Q: Which surface of the target, a helix-turn-helix domain-containing protein from Actinomycetota, does this 64-residue minibinder cover? Here are the two chains.
Target sequence: MAISAEVRDCSIAKTLDVIGEKWSLLVIRELLLGTERFEEIARFTGAPRDILTRRLRTLEHHGLVERRRYSEHPPRSSYHLTDLGRTLAPIVAMLRQWGDEHLAGPAGPPLVLQHSCGAILHAEVVCTFCGEAVTAGGVSRASGNLGATAPTPLDTMTP
Starting binder sequence: SSARDALDEFMDVFYNAAADADYDDDDDDDDDDNERNREFYREVFLDLLRKYPEYFRELFRELR

Co-folded model of the target and the binder:
């Protein structure tokens, strides 16, 4: 009974159903770094192992992670991001960057990333239409219904 | 080849088997979650022992 008619319907809420639980983004971070084995993921994330099992199942269920069996006797598997899972890389990079800028201590960032261009990675989110940085003051809600049935085409054509 | 390597491989085997098992995942409100978890992982371990006895014989030899 937690959802009311006033709850805003949005894709961020749907995203959090998949990656919003504790440890999920740290698991994705490890897979992006090339960590493949369950014990290493547990070690580097600090996640309790039973919780890690559930997080990996959720990510696998939503098509972000796949297991690849590499031994049969006994069965052994490694964990990998799917093509869909790899599309989260820019989001994880921006989370790291924000944390480095606003939450890191005086020792500086613990992990320094390099872009394929050779530079130390520093990213910015831009509007693809105009190239300007996305800022809080530069974004507003477009006209349209929130959480209602889809409007007729004439309704969607008004600003 | 070391005992540490053998233990790491076992943990990989064990938790991969747990991921394959049909866990009754009522995540929201398990009051006795610790007891259900212990029983689940015990069953996973016992099933592996029964299915792969040669693996466990070698594992115990490496851990001694």
């Amino acid at each position: 009974m937690a959802i009311s008619a006033e709850v805003r319907d949005c894709s961020i809420a749907k995203t959090l159903d998949v990656i919003g639980e504790k440890w999920s983004l740290l698991v994705i971070r490890e897979l992006l770094l090339g960590t493949e084995r369950f014990e290493e993921i547990a070690r580097f994330t600090g996640a309790p192992r039973d919780i890690l099992t559930r997080r990996l199942r959720t990510l696998e269920h939503h098509g972000l992670v796949e297991r690849r069996r590499y031994s049969e006797h006994p069965p052994r598997s490694s964990y990998h991001l799917t093509d869909l899972g790899r599309t989260l890389a820019p989001i994880v990079a921006m989370l790291r960057q924000w944390g480095d800028e606003h939450l890191a201590g005086p020792a500086g960032p613990p992990l320094v990333l390099q872009h394929s261009c050779g530079a130390i990675l520093h990213a910015e989110v831009v509007c693809t239409f105009c190239g300007e940085a996305v800022t809080a003051g530069g974004v507003s809600r477009a006209s349209g219904n929130l959480g209602a049935t889809a409007p007729t085409p004439l309704d969607t054509m008004t600003p | 080849s070391s005992a540490r390597d053998a233990l790491d491989e076992f943990m990989d085997v064990f938790y991969n088997a747990a991921a394959d098992a049909d866990y009754d995942d009522d995540d929201d409100d398990d009051d006795d979650d610790n007891e259900r978890n212990r029983e689940f992982y015990r069953e996973v371990f016992l099933d592996l022992l029964r299915k792969y006895p040669e693996y466990f014989r070698e594992l115990f030899r490496e851990l001694r």

A: It covers a face built from helices, strands and a loop. The helices supply Phe38, Glu39, Arg49, Asp50, Thr53, Leu56 and Arg57. The strands add Arg67, Arg69, Arg76 and Tyr79, and a loop adds His73, Pro74 and Pro75. So the target offers greasy patches ringed by many positive charges. The binder lays its first helix across most of this, while Tyr52 and Tyr55 reach the proline loop. All of it, poses and verdicts alike, is a structure prediction model's opinion of the interface; nothing here is measured in a lab.

Q: The first variant pairs two swaps: Asp8 to His on the binder's first helix, and Tyr52 to Phe in the loop before its third helix. How does it fare?

A: It is predicted to be damaging, so the starting design remains the parent. There, Tyr52 packs against the target's His73, Pro74 and Pro75, while Asp8 only grazes Glu39 and Arg43. With both swaps the model no longer places the binder confidently, so no new contacts can be read. Phe keeps the ring but drops the hydroxyl, which may matter here; the Asp8 swap also removes a negative charge, and the pair can't be separated.

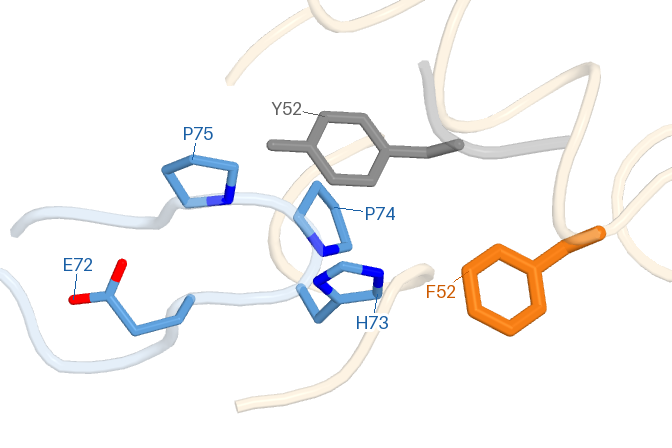
Tyr52 to Phe laid onto the earlier design's pose, old side chain gray and new one orange, with the target's Glu72, His73, Pro74 and Pro75 in blue. These views use one predicted model apiece and draw its polar contacts as dashes; some don't hold up in repeat predictions, and the text doesn't count them.

Q: What about Tyr15 to Glu, in the middle of the first helix, combined with Tyr52 to His?

A: This variant is also predicted to be damaging, and the parent is unchanged. Tyr15 normally packs on the target's Phe38 and Arg49; Tyr52 sits on the proline loop. Neither contact survives in a pose the model trusts. Glu could suit Arg49 by charge, but it has no aromatic face to offer Phe38, which may be the larger loss. His52 could contribute just as much.

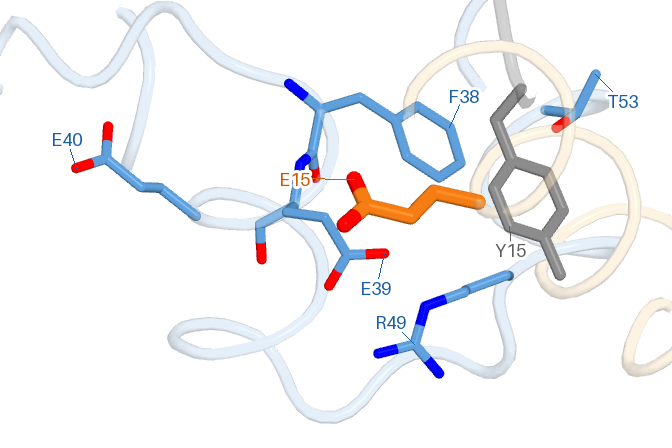
Tyr15 to Glu laid onto the earlier design's pose, beside the target's Phe38, Glu39, Glu40, Arg49 and Thr53.

Q: Suppose the charge is avoided: Tyr15 to Asn, again with Tyr52 to His?

A: The prediction is still damaging, and the parent stays. Asn is neutral, so an unwanted charge at position 15 can't be the whole story. It is also small and polar, a poor replacement for a ring lying on Phe38 and Arg49. Once more the placement is too uncertain to show what the new side chains touch, and His52 shares the suspicion.

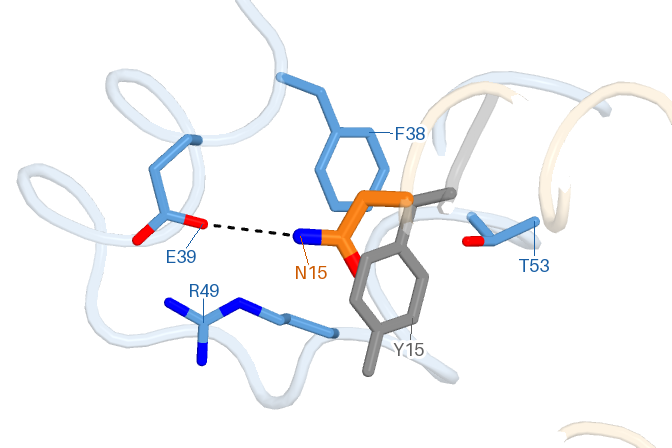
Tyr15 to Asn, with the target's Phe38, Glu39, Arg49 and Thr53.

Q: Next, Asp27 to Leu in the long acidic loop, with Tyr52 to Phe?

A: Damaging, according to the prediction; the parent is kept. Asp27 has no steady contact with the target, whereas Tyr52 rests on His73, Pro74 and Pro75. That makes the missing hydroxyl at position 52 the likelier culprit, but only as an inference: a greasy Leu in an exposed acidic loop could do harm of its own, and the model gives no reliable pose to settle it.

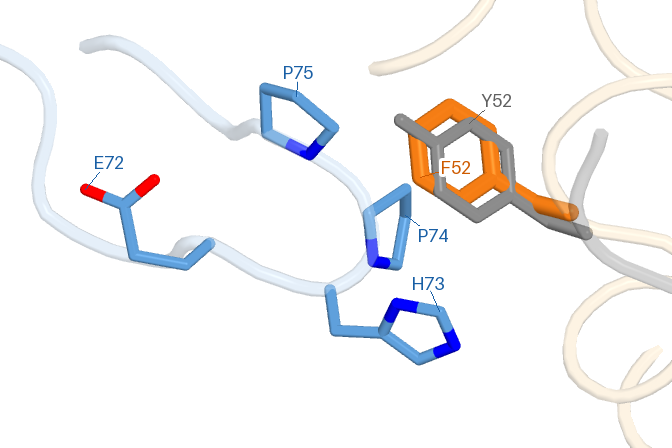
Tyr52 to Phe, with the target's Glu72, His73, Pro74 and Pro75.

Q: And Met11 to Ile on the first helix, along with Tyr52 to Lys?

A: The parent survives again, because this variant is predicted to be damaging. Met11 lies against the target's Glu39 and Arg49, and Tyr52 covers the proline loop. Lys has no ring to stack on that loop, and Ile is shorter and stiffer than Met. Either change could weaken the fit; with the interface no longer confidently modelled, the two can't be told apart.

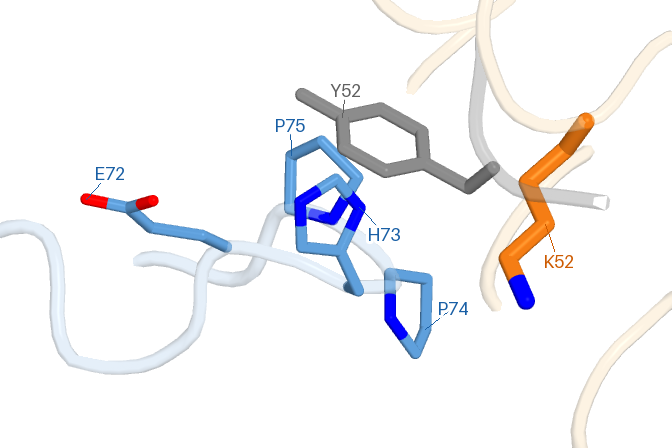
Tyr52 to Lys, with the target's Glu72, His73, Pro74 and Pro75.

Q: Now two neighbours near the end of the first helix: Ala19 to Gly and Asp20 to Leu?

A: Together they are predicted to be damaging, and the parent holds. Ala19 hydrogen-bonds to the target's Arg57 through its backbone, and Asp20 forms salt bridges with Arg67 and Arg69. Leu cannot pair with those positive charges, which is a plausible reason for the decline. Gly still has a backbone, but it is more flexible, so its part remains open. No dependable new pose is available.

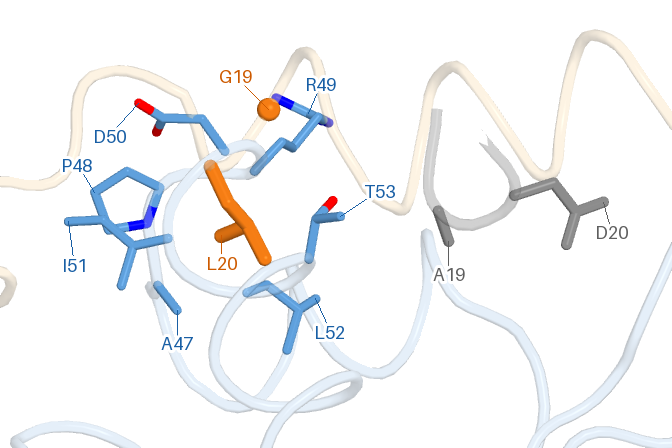
Ala19 to Gly and Asp20 to Leu laid onto the earlier design's pose, with the target segment from Ala47 to Thr53.

Q: Take position 19 alone, then: Ala19 to Ile?

A: That swap is predicted to be advantageous, and it becomes part of the new parent. Ala19 offers only its backbone hydrogen bond to Arg57. Ile19 instead packs on the target's Thr53, Leu56, Arg67 and Tyr79, while the backbone of neighbouring Ala18 takes over the bond to Arg57. As the only change, Ile earns the credit here, probably because its larger greasy side chain fills space that Ala leaves empty.

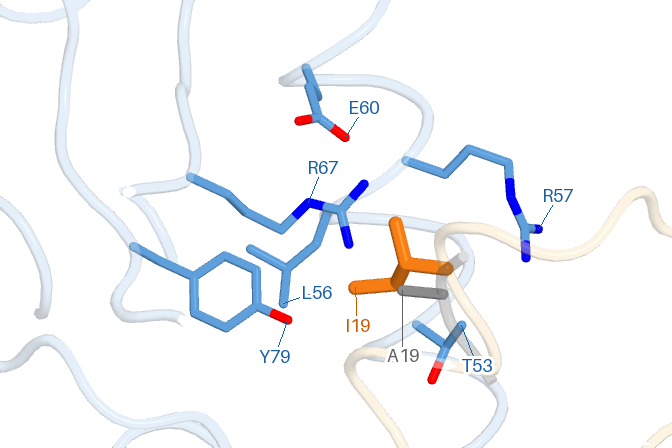
Ala19 to Ile, with the target's Thr53, Leu56, Arg57, Glu60, Arg67 and Tyr79.

Q: From that parent, what do Tyr15 to Asn and Ile19 to Val do?

A: They are predicted to be strongly damaging, so Tyr15 and Ile19 stay. In the parent, Tyr15 packs on Phe38 and Arg49, and Ile19 on Thr53, Leu56, Arg67 and Tyr79. Val is only slightly smaller than Ile, so losing the aromatic ring at position 15 looks like the heavier blow. That is a guess from size alone, since the swaps come together and the model finds no firm pose.

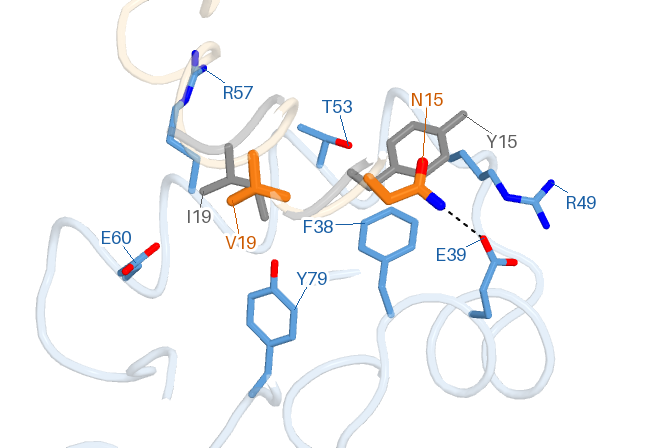
Ile19 to Val and Tyr15 to Asn, with the target's Phe38, Glu39, Arg49, Thr53, Arg57, Glu60 and Tyr79.

Q: Two acids on the first helix become aromatic: Glu9 to Trp and Asp12 to Tyr?

A: The prediction is strongly damaging, and neither swap is carried forward. Glu9 pairs with the target's Arg76 in a salt bridge, and the Asp12 side chain hydrogen-bonds to the backbone of Phe38 and Glu39. Trp and Tyr are bulky and carry no negative charge, so a likely cause is the loss of both acids. Which loss costs more is unclear, as the modelled interface becomes unreliable.

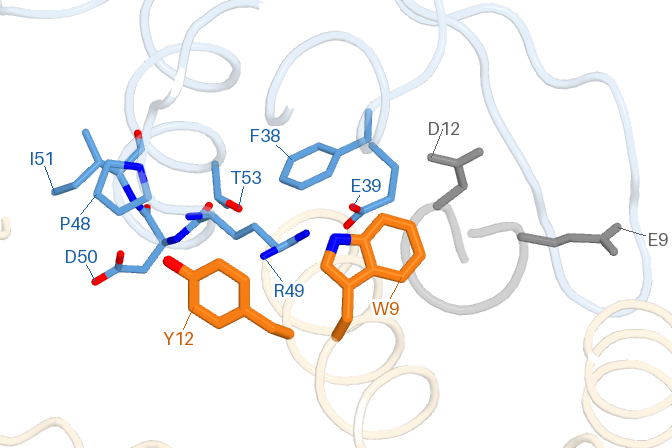
Asp12 to Tyr and Glu9 to Trp laid onto the earlier design's pose, near the target's Phe38, Glu39, Arg49 and Asp50.

Q: What if both tyrosines facing the proline loop change, Tyr52 to Val and Tyr55 to Pro?

A: Strongly damaging, by the prediction, and the parent keeps both tyrosines. Tyr52 packs on His73, Pro74 and Pro75; Tyr55, on the third helix, packs on Pro74. This variant removes both rings from the loop at once, and Pro also tends to disturb a helix. Either effect could explain a binding mode the model can't pin down.

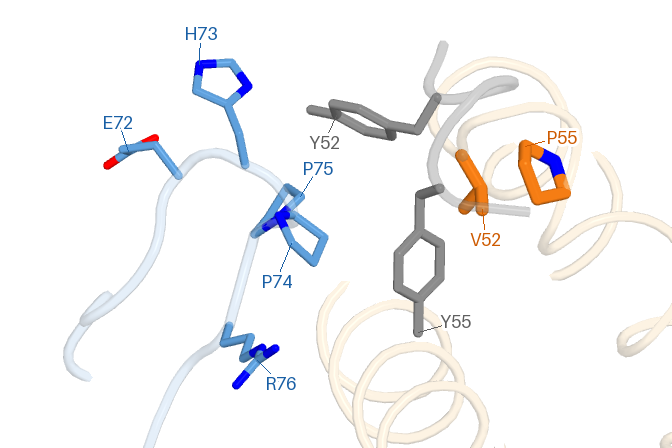
Tyr52 to Val and Tyr55 to Pro, with the target's Glu72, His73, Pro74, Pro75 and Arg76.

Q: Back to the first helix: Val13 to Ile with Ile19 to Gly?

A: This is predicted to be strongly damaging, leaving the parent in place. Val13 packs on the target's Pro74 and Arg76, and Ile merely enlarges it. Gly19, by contrast, strips away the whole side chain that packs on Thr53, Leu56, Arg67 and Tyr79. The emptied pocket is the likelier problem, although an overfilled spot at position 13 can't be excluded without a trusted pose.

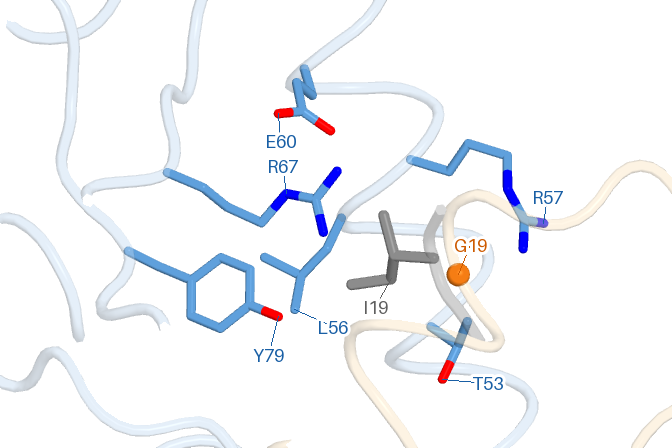
Ile19 to Gly laid onto the earlier design's pose, with the target's Thr53, Leu56, Arg57, Glu60, Arg67 and Tyr79.

Q: Asn16 to Gly and Asp20 to Glu, both on the first helix?

A: Predicted to be advantageous, so both enter the parent. Asn16 gives up hydrogen bonds to the target's Arg67 and Ser77, and Gly16 only brushes Arg67 and Tyr79. Asp20 has a salt bridge with Arg67; Glu20 packs on Arg67 and pairs with Arg69. Elsewhere, Asp8 now packs on Glu39, Asp12 on Arg37 and Ile19 on Phe38. Glu's longer reach with the same charge may help, but the gain belongs to the pair.

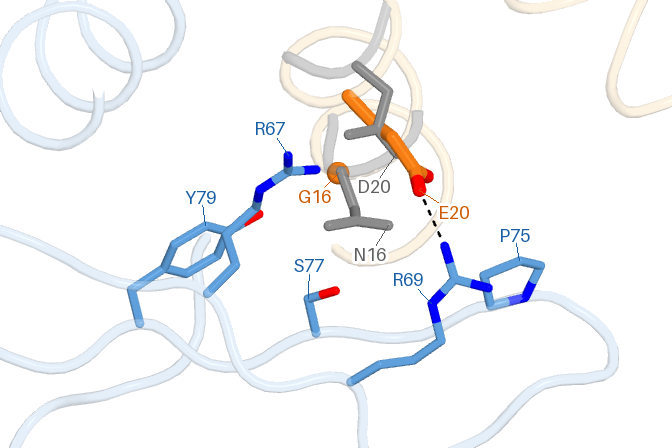
Asn16 to Gly and Asp20 to Glu, with the target's Arg67, Arg69, Pro75, Ser77 and Tyr79.

Q: With that parent, how about Asp12 to Ser and Ile19 to Ala?

A: Strongly damaging, the model predicts, and both swaps are dropped. Asp12 now has a salt bridge with the target's Arg37 as well as its hydrogen bonds to the backbone of Phe38 and Glu39. Ile19 packs on Phe38, Thr53, Leu56, Arg67 and Tyr79. Ser lacks the charge and Ala lacks the bulk, so both changes plausibly hurt, in shares the uncertain pose can't reveal.

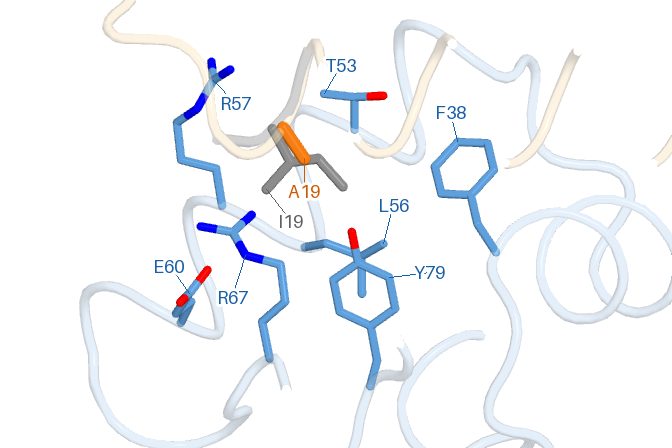
Ile19 to Ala, with the target's Phe38, Thr53, Leu56, Arg57, Glu60, Arg67 and Tyr79.

Q: Tyr15 to Gln, together with Tyr55 to Val?

A: The pair is predicted to be strongly damaging; the parent is untouched. Gln is longer than Asn but just as lacking in a ring for Phe38 and Arg49. Val is greasy but much smaller than the Tyr55 ring that packs on Pro74. The loss of aromatic surface is the common thread, though confidence in the pose is gone and neither swap is tested alone.

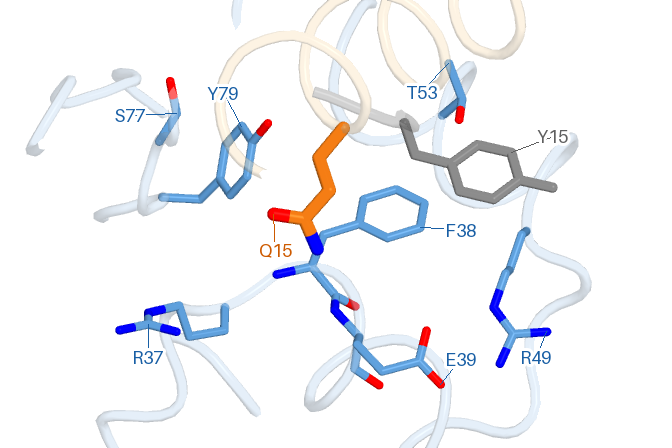
Tyr15 to Gln laid onto the earlier design's pose, with the target's Arg37, Phe38, Glu39, Arg49, Thr53, Ser77 and Tyr79.

Q: Glu9 to Asp on the first helix, with Asp22 to Gly in the loop just after it?

A: This variant is predicted to be advantageous and becomes the parent. Asp9 keeps the salt bridge with the target's Arg76, as fits an acid swapped for an acid. Position 22 only skims Arg57 before and after. Met11 gains packing on Arg49, while Ala18 loses its backbone hydrogen bond to Arg57. These modest shifts don't clearly explain the gain, nor show which swap brings it.

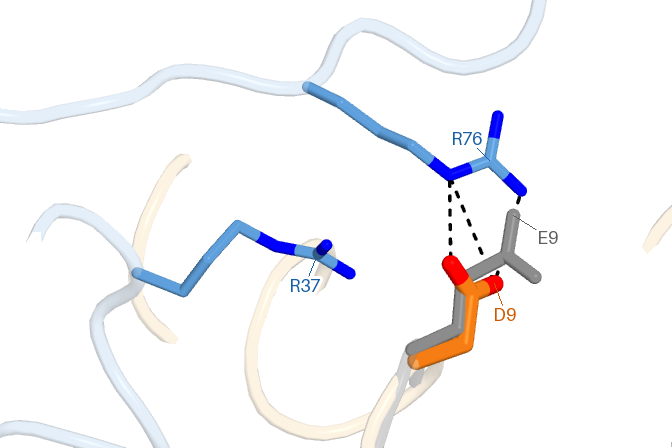
Glu9 to Asp, with the target's Arg37 and Arg76.

Q: And Met11 to Phe, with Arg42 to Ala on the second helix?

A: It is predicted to be tolerated, with essentially no change, so the parent stays as it is. Phe11 packs on the target's Glu39 and Arg49 just as Met11 does, and position 42 has no steady contact either way. One large greasy side chain seems able to stand in for another here.

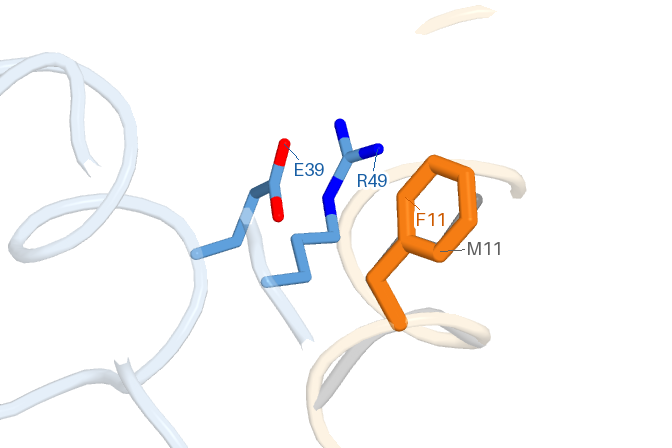
Met11 to Phe, with the target's Glu39 and Arg49.

Q: Which design is best overall, then?

A: The parent that carries Ala19 to Ile, Asn16 to Gly, Asp20 to Glu, Glu9 to Asp and Asp22 to Gly. It is predicted to be far better than the starting design, with a confidently modelled interface.
Final binder sequence: SSARDALDDFMDVFYGAAIEAGYDDDDDDDDDDNERNREFYREVFLDLLRKYPEYFRELFRELR

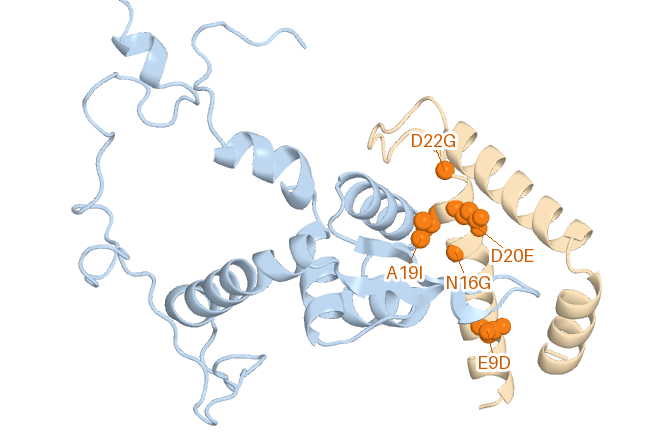
The whole final complex, target pale blue and binder pale orange, with the side chains that differ from the start shown as orange spheres.

Q: What does this target want from a binder?

A: The predictions favor a first helix that is greasy in the middle and acidic around it. Position 19 has the clearest lesson: Ile beats Ala when changed alone, and every variant that shrinks it fares worse, though always with a partner swap. Position 15 favors Tyr against Phe38 and Arg49; Glu, Asn and Gln all appear in losing pairs. Position 11 accepts Met or Phe, while Ile is doubtful.

The target's arginines call for acids. Asp or Glu at position 9 can pair with Arg76, and either at position 20 can pair with Arg67 or Arg69. Asp12 serves Arg37 and the backbone of Phe38 and Glu39. Variants that remove these charges all do badly, again in pairs. Gly at position 16 is acceptable alongside Glu20, despite its lost hydrogen bonds.

At the proline loop, keep Tyr52 and Tyr55: no replacement tried at either position appears in a successful variant, not even Phe at 52. What to avoid, then, is a small side chain at 19, a ringless one at 15, 52 or 55, and an uncharged one at 9, 12 or 20. Asn37 and Tyr41, which contact Asp50, are never varied, so their importance remains open.